# Mutating a minibinder against an ESAT-6-like protein

The target was an ESAT-6-like protein from the Terrabacteria group.

Target sequence: MSRITIDFEGLTDAVNRMNSAIESYSSLNSNLGSVVQGIGDSWGGQAANAYTEVMSQYMKQANQMVDVLDAFKQYAGSVESDFQNLDQQCAQMIRNAF

Starting minibinder: DGDFEEEFEEEFEAEELIEEILEVIEEAFEKVEEEVDVSDEFKDLSKKSIKQLRIILRLMLEFARKAGAVRQLIKFLRAAKRIVQ

The predicted pose of the binder on its target:
């Protein structure tokens, strides 16, 4: 068997950091949306409307981006779980051989 | 042996996709700031948002390299690129 170095602690840390970073990103975008709404409420005229429309589209794209990021994080969590299950199976095989 | 060349090509493609996604978003914010006199709070939040996205995408690449999942990450990055285009 080829030597495979599995850093389960590193994989778990990466998934946890992904989750925290995605939550921070979502929160930053929500705050940005609030600032955009405040600007739109303070302004009148065609320039304020165009600005609000462009930023509304960006906020929609940001929400869709969060969905894609979360989907990969969930995939990464399932991969991590599969590695942990394989490691436990290998450990049981070694214990059973002795 | 085996797939070292293919593995490097996949990592390079993932890095290119990450840079492309971030560049499109950065250019969109720059265009807004050129056309509208946005607040300092807007500028601060937009910079932090892009920085956080960069952190996330690089964490995902780091995970994918360790887990042998770079090809799967590329599928997700292509979906992300379609969103921002």
């Amino acid at each position: 068997m080829s030597r495979i170095t599995i850093d389960f602690e590193g994989l778990t840390d990466a998934v946890n950091r992904m989750n925290s970073a995605i939550e921070s990103y979502s929160s930053l975008n929500s705050n940005l949306g609030s600032v955009v709404q405040g600007i739109g409420d303070s302004w009148g005229g065609q320039a304020a409307n165009a600005y609000t429309e462009v930023m509304s589209q960006y906020m929609k794209q940001a929400n869709q981006m969060v969905d894609v990021l979360d989907a990969f994080k969930q995939y990464a969590g399932s991969v991590e779980s599969d590695f942990q299950n394989l490691d436990q199976q290998c450990a049981q095989m070694i214990r059973n051989a002795f | 042996d085996g797939d070292f060349e293919e593995e490097f090509e996949e990592e390079f493609e993932a890095e290119e996709l990450i840079e492309e996604i971030l560049e499109v978003i950065e250019e969109a914010f720059e265009k807004v700031e050129e056309e509208v006199d946005v607040s300092d709070e807007f500028k601060d939040l937009s910079k932090k948002s892009i920085k956080q996205l960069r952190i996330i995408l690089r964490l995902m690449l780091e995970f994918a390299r360790k887990a042998g999942a770079v090809r799967q990450l590329i599928k997700f990055l292509r979906a992300a690129k379609r969103i921002v285009q």

Every structure and binding outcome here is a prediction from a modeled interface, and none was measured.

## 1. L73Q

L73, in the binder's third helix, rested against target F72. The glutamine mutant was a poorer predicted binder. Q73 still reached F72, but a polar amide is probably a worse partner than leucine for an aromatic ring. Elsewhere, contacts with target W43, Y51 and Y75 were lost, while binder V84 gained others. Leucine stayed.

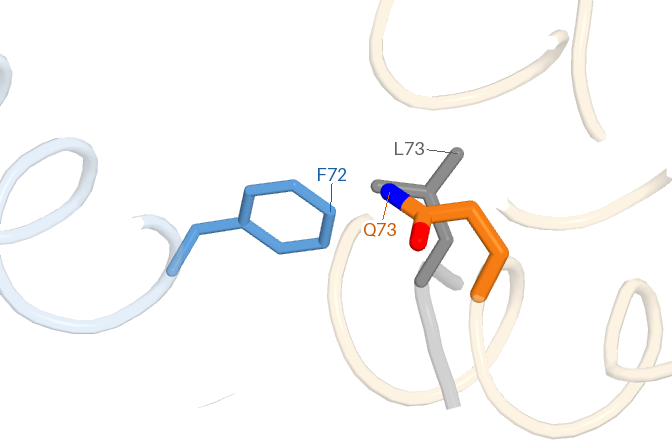
L73Q beside target F72, with the old side chain in gray, the new one in orange and target residues in blue. In every panel, a dashed line is a polar contact in that particular model; the text goes by what most predictions agree on, which may be fewer bonds.

## 2. F76M

One turn along, binder F76 lay against target V68, A71, F72 and Y75. Methionine was predicted to be tolerated, with no gain, so the starting design stood. M76 kept V68 and F72 and traded the other two for L69. A flexible hydrophobic chain could apparently stand in for the ring.

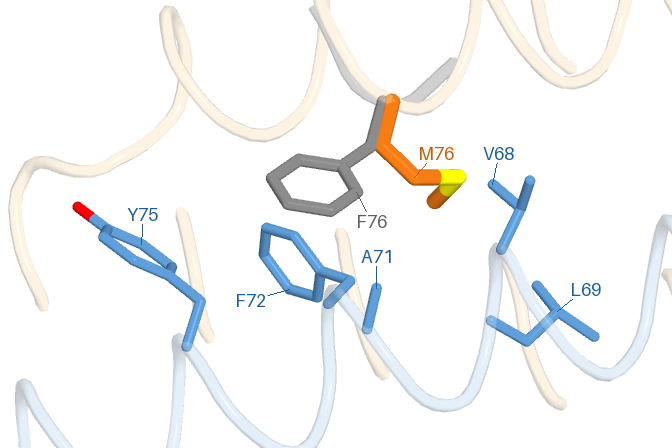
F76M among target V68, L69, A71, F72 and Y75.

## 3. I25R

I25, in the binder's first helix, only grazed target Y58. Arginine was favored by the calculation, and this mutant became the best design so far. R25 lay along Y58 and hydrogen-bonded to both its backbone and target Q61, while binder A28 also met Y58. Arginine's long stem and polar tip likely suited a site offering both a ring to cover and hydrogen-bond acceptors.

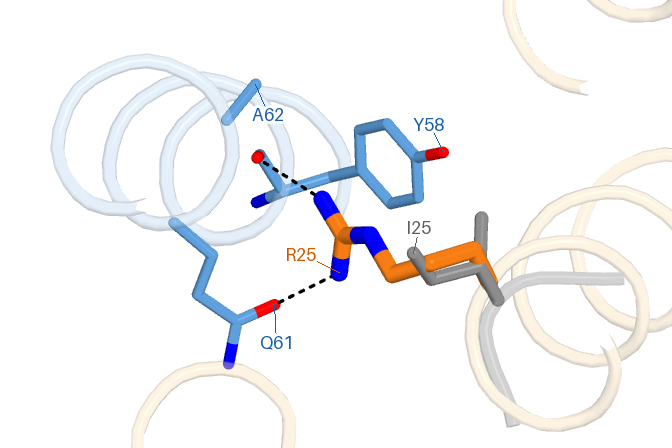
I25R near target Y58, Q61 and A62.

## 4. K48M

K48, in the binder's second helix, leaned on target L28. Methionine left predicted binding about the same and was not kept. M48 made the same contact, which suggests that L28 needed only a stretch of nonpolar chain and that lysine's charge mattered little.

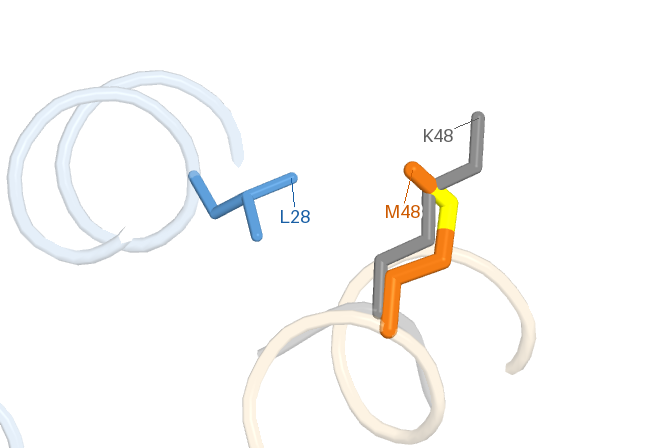
K48M next to target L28.

## 5. S49W

Binder S49 formed a hydrogen bond with target N29. The much larger tryptophan was computed to be neutral, so serine remained. W49 also bonded to N29 and added packing against target Y25, L32 and A62. Losses elsewhere may have offset this: binder F29 left target L32, and binder R25 lost its bond to the target backbone.

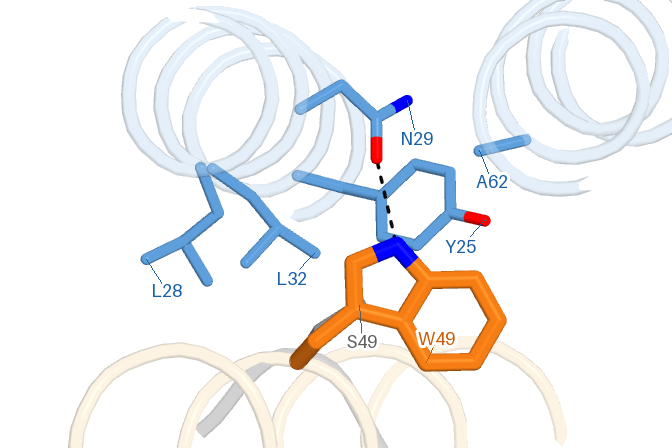
S49W with target Y25, L28, N29, L32 and A62.

## 6. L45A

L45, in the binder's second helix, touched target N31 and L32. Trimming it to alanine made little predicted difference, and the mutation was dropped. A45 held on to L32 alone. Binder F42 and D37 found new contacts with target Y58 and W43, respectively, which may have compensated.

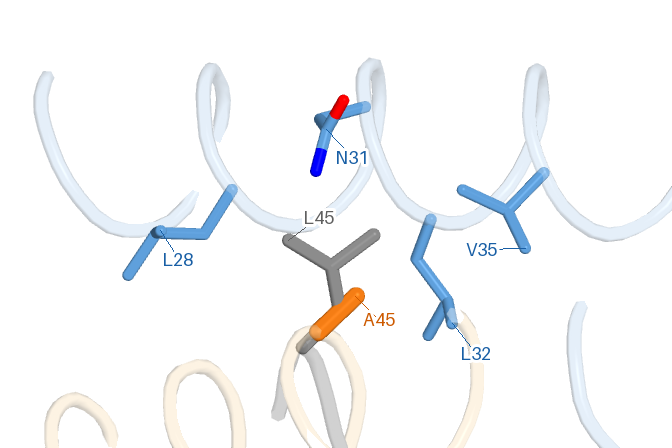
L45A alongside target L28, N31, L32 and V35.

## 7. L57E

Further along that helix, binder L57 just brushed target L69. The calculation was indifferent to glutamate, and the best design so far was unchanged. E57 had no lasting contact with the target, so this position probably lay far enough outside the interface to accept a charge.

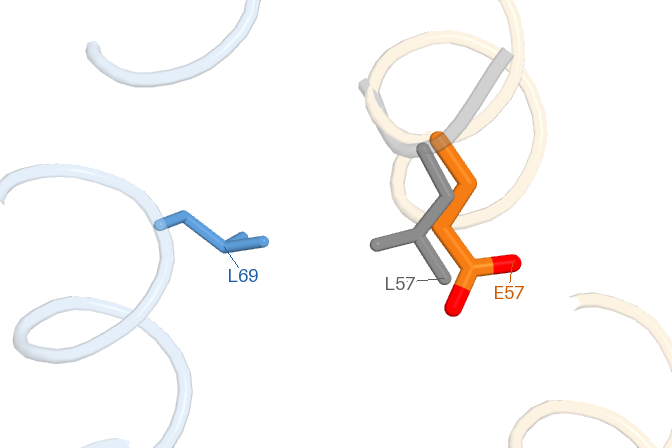
L57E and target L69.

## 8. E62P

Binder E62, also in the second helix, formed a salt bridge with target R17. Proline was predicted to be tolerated but was not adopted. The bridge vanished and nothing replaced it, perhaps at little cost because exposed ion pairs compete with water. Proline usually strains a helix, so this is a result to treat cautiously.

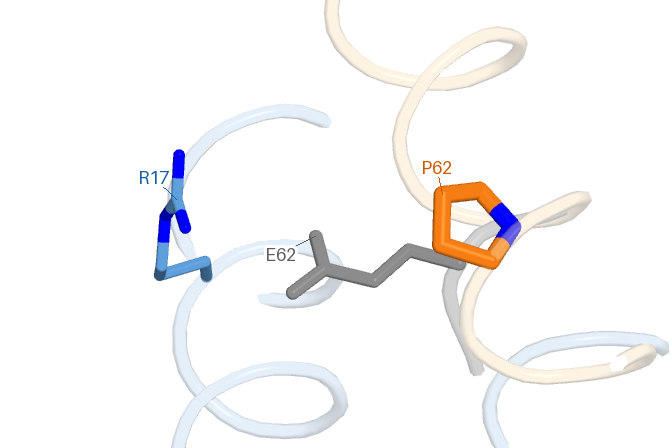
E62P opposite target R17.

## 9. Q52G

Q52, midway along the binder's second helix, hydrogen-bonded to the backbone of target A21 and touched A21, S24, Y25 and L28. Removing the side chain brought neither a predicted gain nor a loss, and glutamine stayed. G52 made only glancing contact with Y25. Well connected as it looked, glutamine apparently contributed little overall.

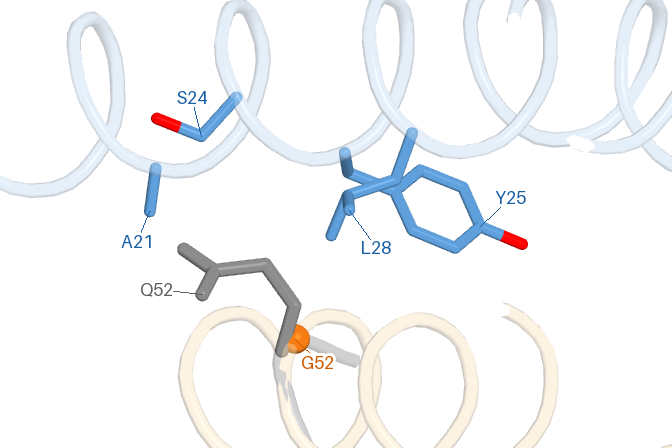
Q52G facing target A21, S24, Y25 and L28.

## 10. Q52E

This mutant swapped the amide of binder Q52, which bonded to target A21, for a carboxylate. It too was computed to be neutral and was set aside. E52 preserved the packing but lost the hydrogen bond, as expected for a group that cannot donate to a backbone carbonyl. That bond again seemed dispensable.

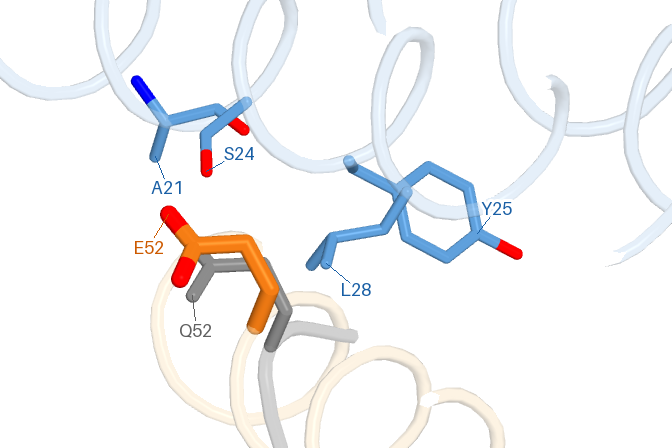
Q52E against target A21, S24, Y25 and L28.

## 11. F63L

F63, late in the binder's second helix, sat in a hydrophobic pocket lined by target L11, A14, V15, M18, F72, A76 and V79. Leucine was disfavored by the calculation, so phenylalanine was retained. L63 no longer reached A14 or V79, and binder A69 came away from target Y75. The smaller side chain probably underfilled the pocket.

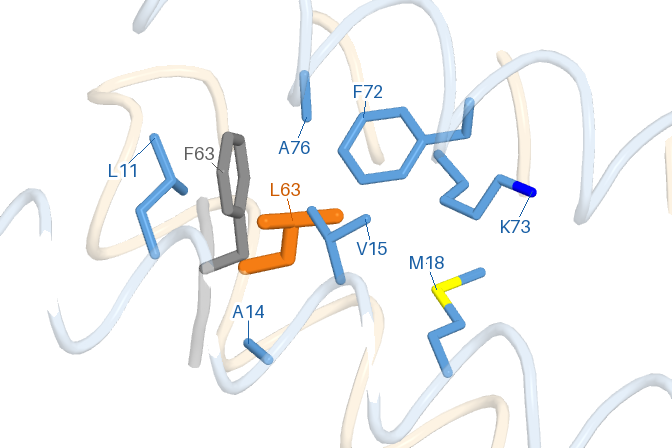
L63 of mutant F63L among target L11, A14, V15, M18, F72, K73 and A76.

## 12. F63W

Here the pocket-filling ring of binder F63 was enlarged to tryptophan. The mutant was predicted to bind about as well as the best design so far, which it did not replace. W63 kept all of phenylalanine's contacts, added target Y75 and hydrogen-bonded to target E80. The pocket seemed to prefer a large aromatic, with phenylalanine already sufficient.

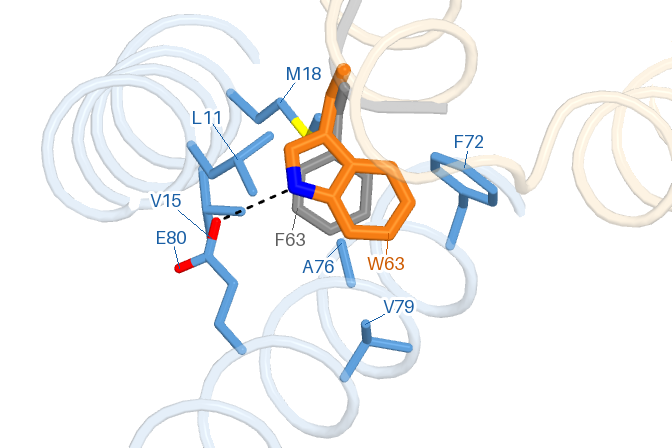
F63W surrounded by target L11, V15, M18, F72, A76, V79 and E80.

## 13. K66F

K66, near the end of the binder's second helix, made only faint contact with target L11. Phenylalanine had no appreciable predicted effect and was not carried forward. F66 merely skimmed target I6, so the ring presumably found too little surface to bury.

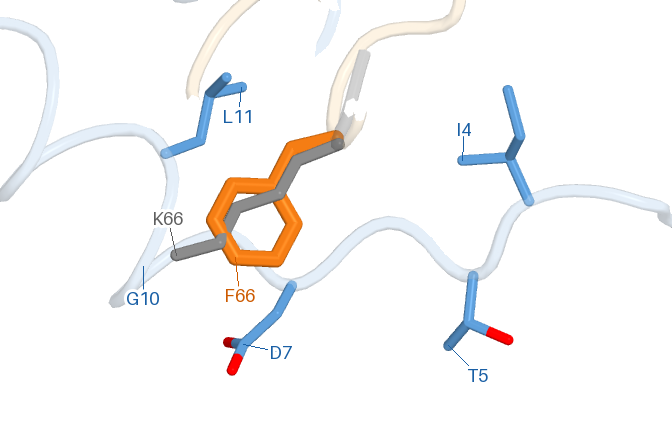
K66F near target I4, T5, D7, G10 and L11.

## 14. F42V

Early in the second helix, binder F42 nestled against target L32, V36 and M55. Valine was predicted to be tolerated, though without any benefit, and F42 stayed. V42 reached only L32. Binder V32, E35 and V36 all picked up target V54, so a shift in the surrounding packing may have made up for the missing ring.

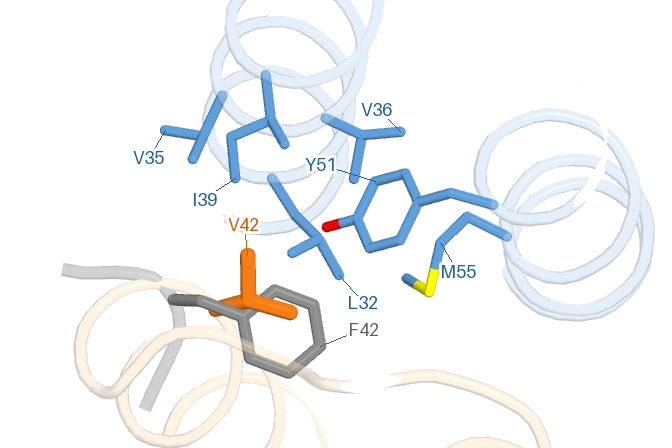
F42V with target L32, V35, V36, I39, Y51 and M55.

## 15. I83K

Near the binder's C-terminus, I83 touched target Q61, Q64 and V68 and bonded to Q61 through its backbone. The lysine mutant came out level in the calculation and was not kept. K83 lost the bond and only grazed Q64 and V68. This partly polar edge probably supplied little of the predicted binding.

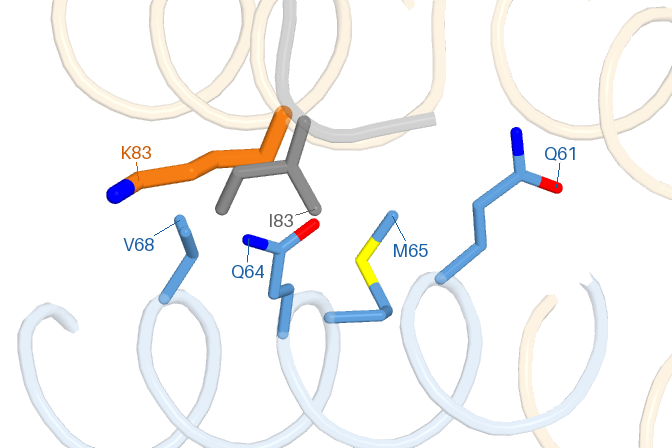
I83K beside target Q61, Q64, M65 and V68.

## 16. Q52W

Binder Q52, lying across target A21, S24, Y25 and L28, was next replaced with tryptophan. Predicted binding was essentially unchanged, and glutamine remained. W52 covered the same residues without the hydrogen bond. With glycine, glutamate and tryptophan all accepted, the site appeared too open to select for size or charge.

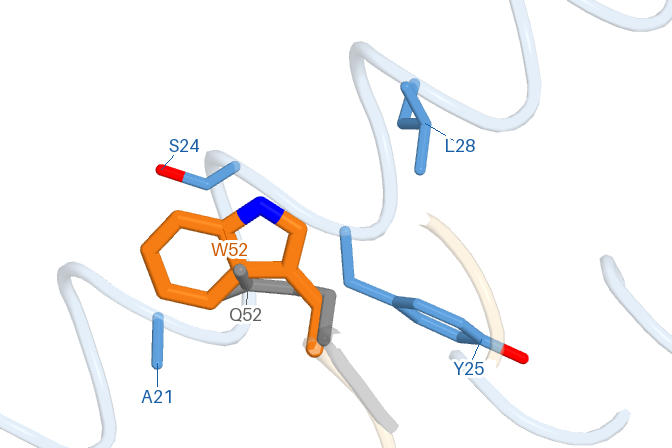
Q52W over target A21, S24, Y25 and L28.

## 17. V32A

V32, late in the binder's first helix, pressed against target Y51 and M55. Alanine gave a predicted gain, making this mutant the best design so far. A32 kept both contacts, while binder E35, D37 and V38 newly reached target A50, W43 and I39, respectively. Binder F76 lost target V68. The smaller side chain may have let the helix end and adjoining loop settle closer, although the W43 and I39 contacts had each appeared in a neutral mutant too.

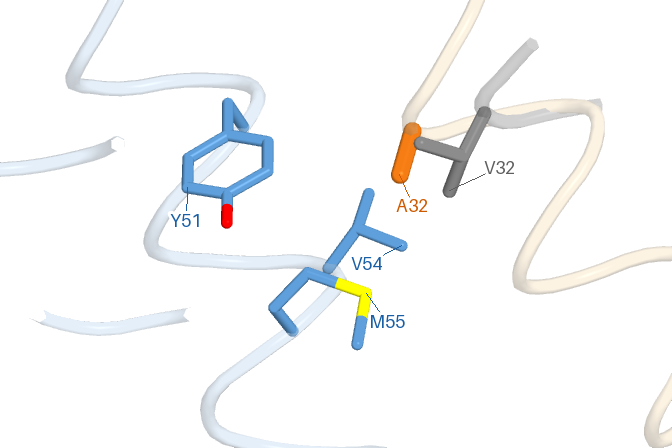
V32A next to target Y51, V54 and M55.

## The final design

The best design overall carried I25R/V32A. It was a far better predicted binder than the starting design, with a confidently modeled interface.

Final sequence: DGDFEEEFEEEFEAEELIEEILEVREEAFEKAEEEVDVSDEFKDLSKKSIKQLRIILRLMLEFARKAGAVRQLIKFLRAAKRIVQ

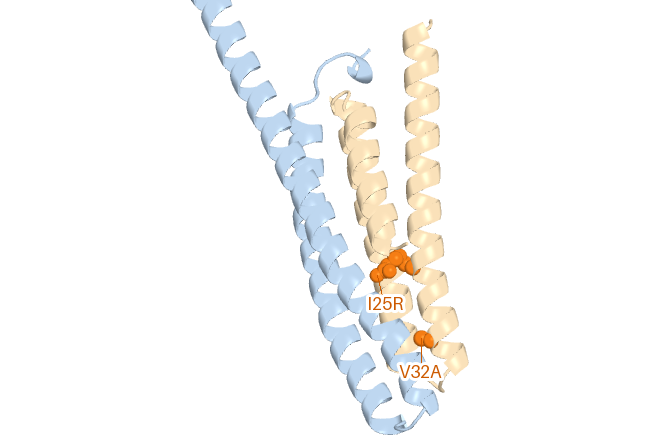
The final complex, with the target in pale blue, the binder in pale orange and the I25R/V32A side chains as orange spheres.

## What this target wants from a binder

The predictions favor hydrophobic coverage of the target's helices, most clearly around target F72. Binder position 63 did best with a large aromatic, phenylalanine or tryptophan, in the pocket running from target L11 to V79. Position 73 preferred leucine to glutamine, and position 76 accepted either phenylalanine or methionine. Binder F29, L53, I56, L59 and M60 also made hydrophobic contacts but were never mutated, so their importance is inferred from the model alone.

On the binder's first helix, the calculation favored arginine at position 25, where it could lie on target Y58 and hydrogen-bond to Q61. Its bond to the target backbone looked less important, since several neutral mutants lost it. At position 32, a small alanine was preferred to valine against target Y51 and M55.

Binder positions 42, 45, 48, 49, 52, 57, 62, 66 and 83 tolerated the single mutations tried, and added bulk at 49, 52 or 66 earned no predicted gain. The changes the predictions argue against are shrinking the aromatic at 63, making 73 polar, and giving up either the arginine at 25 or the small side chain at 32.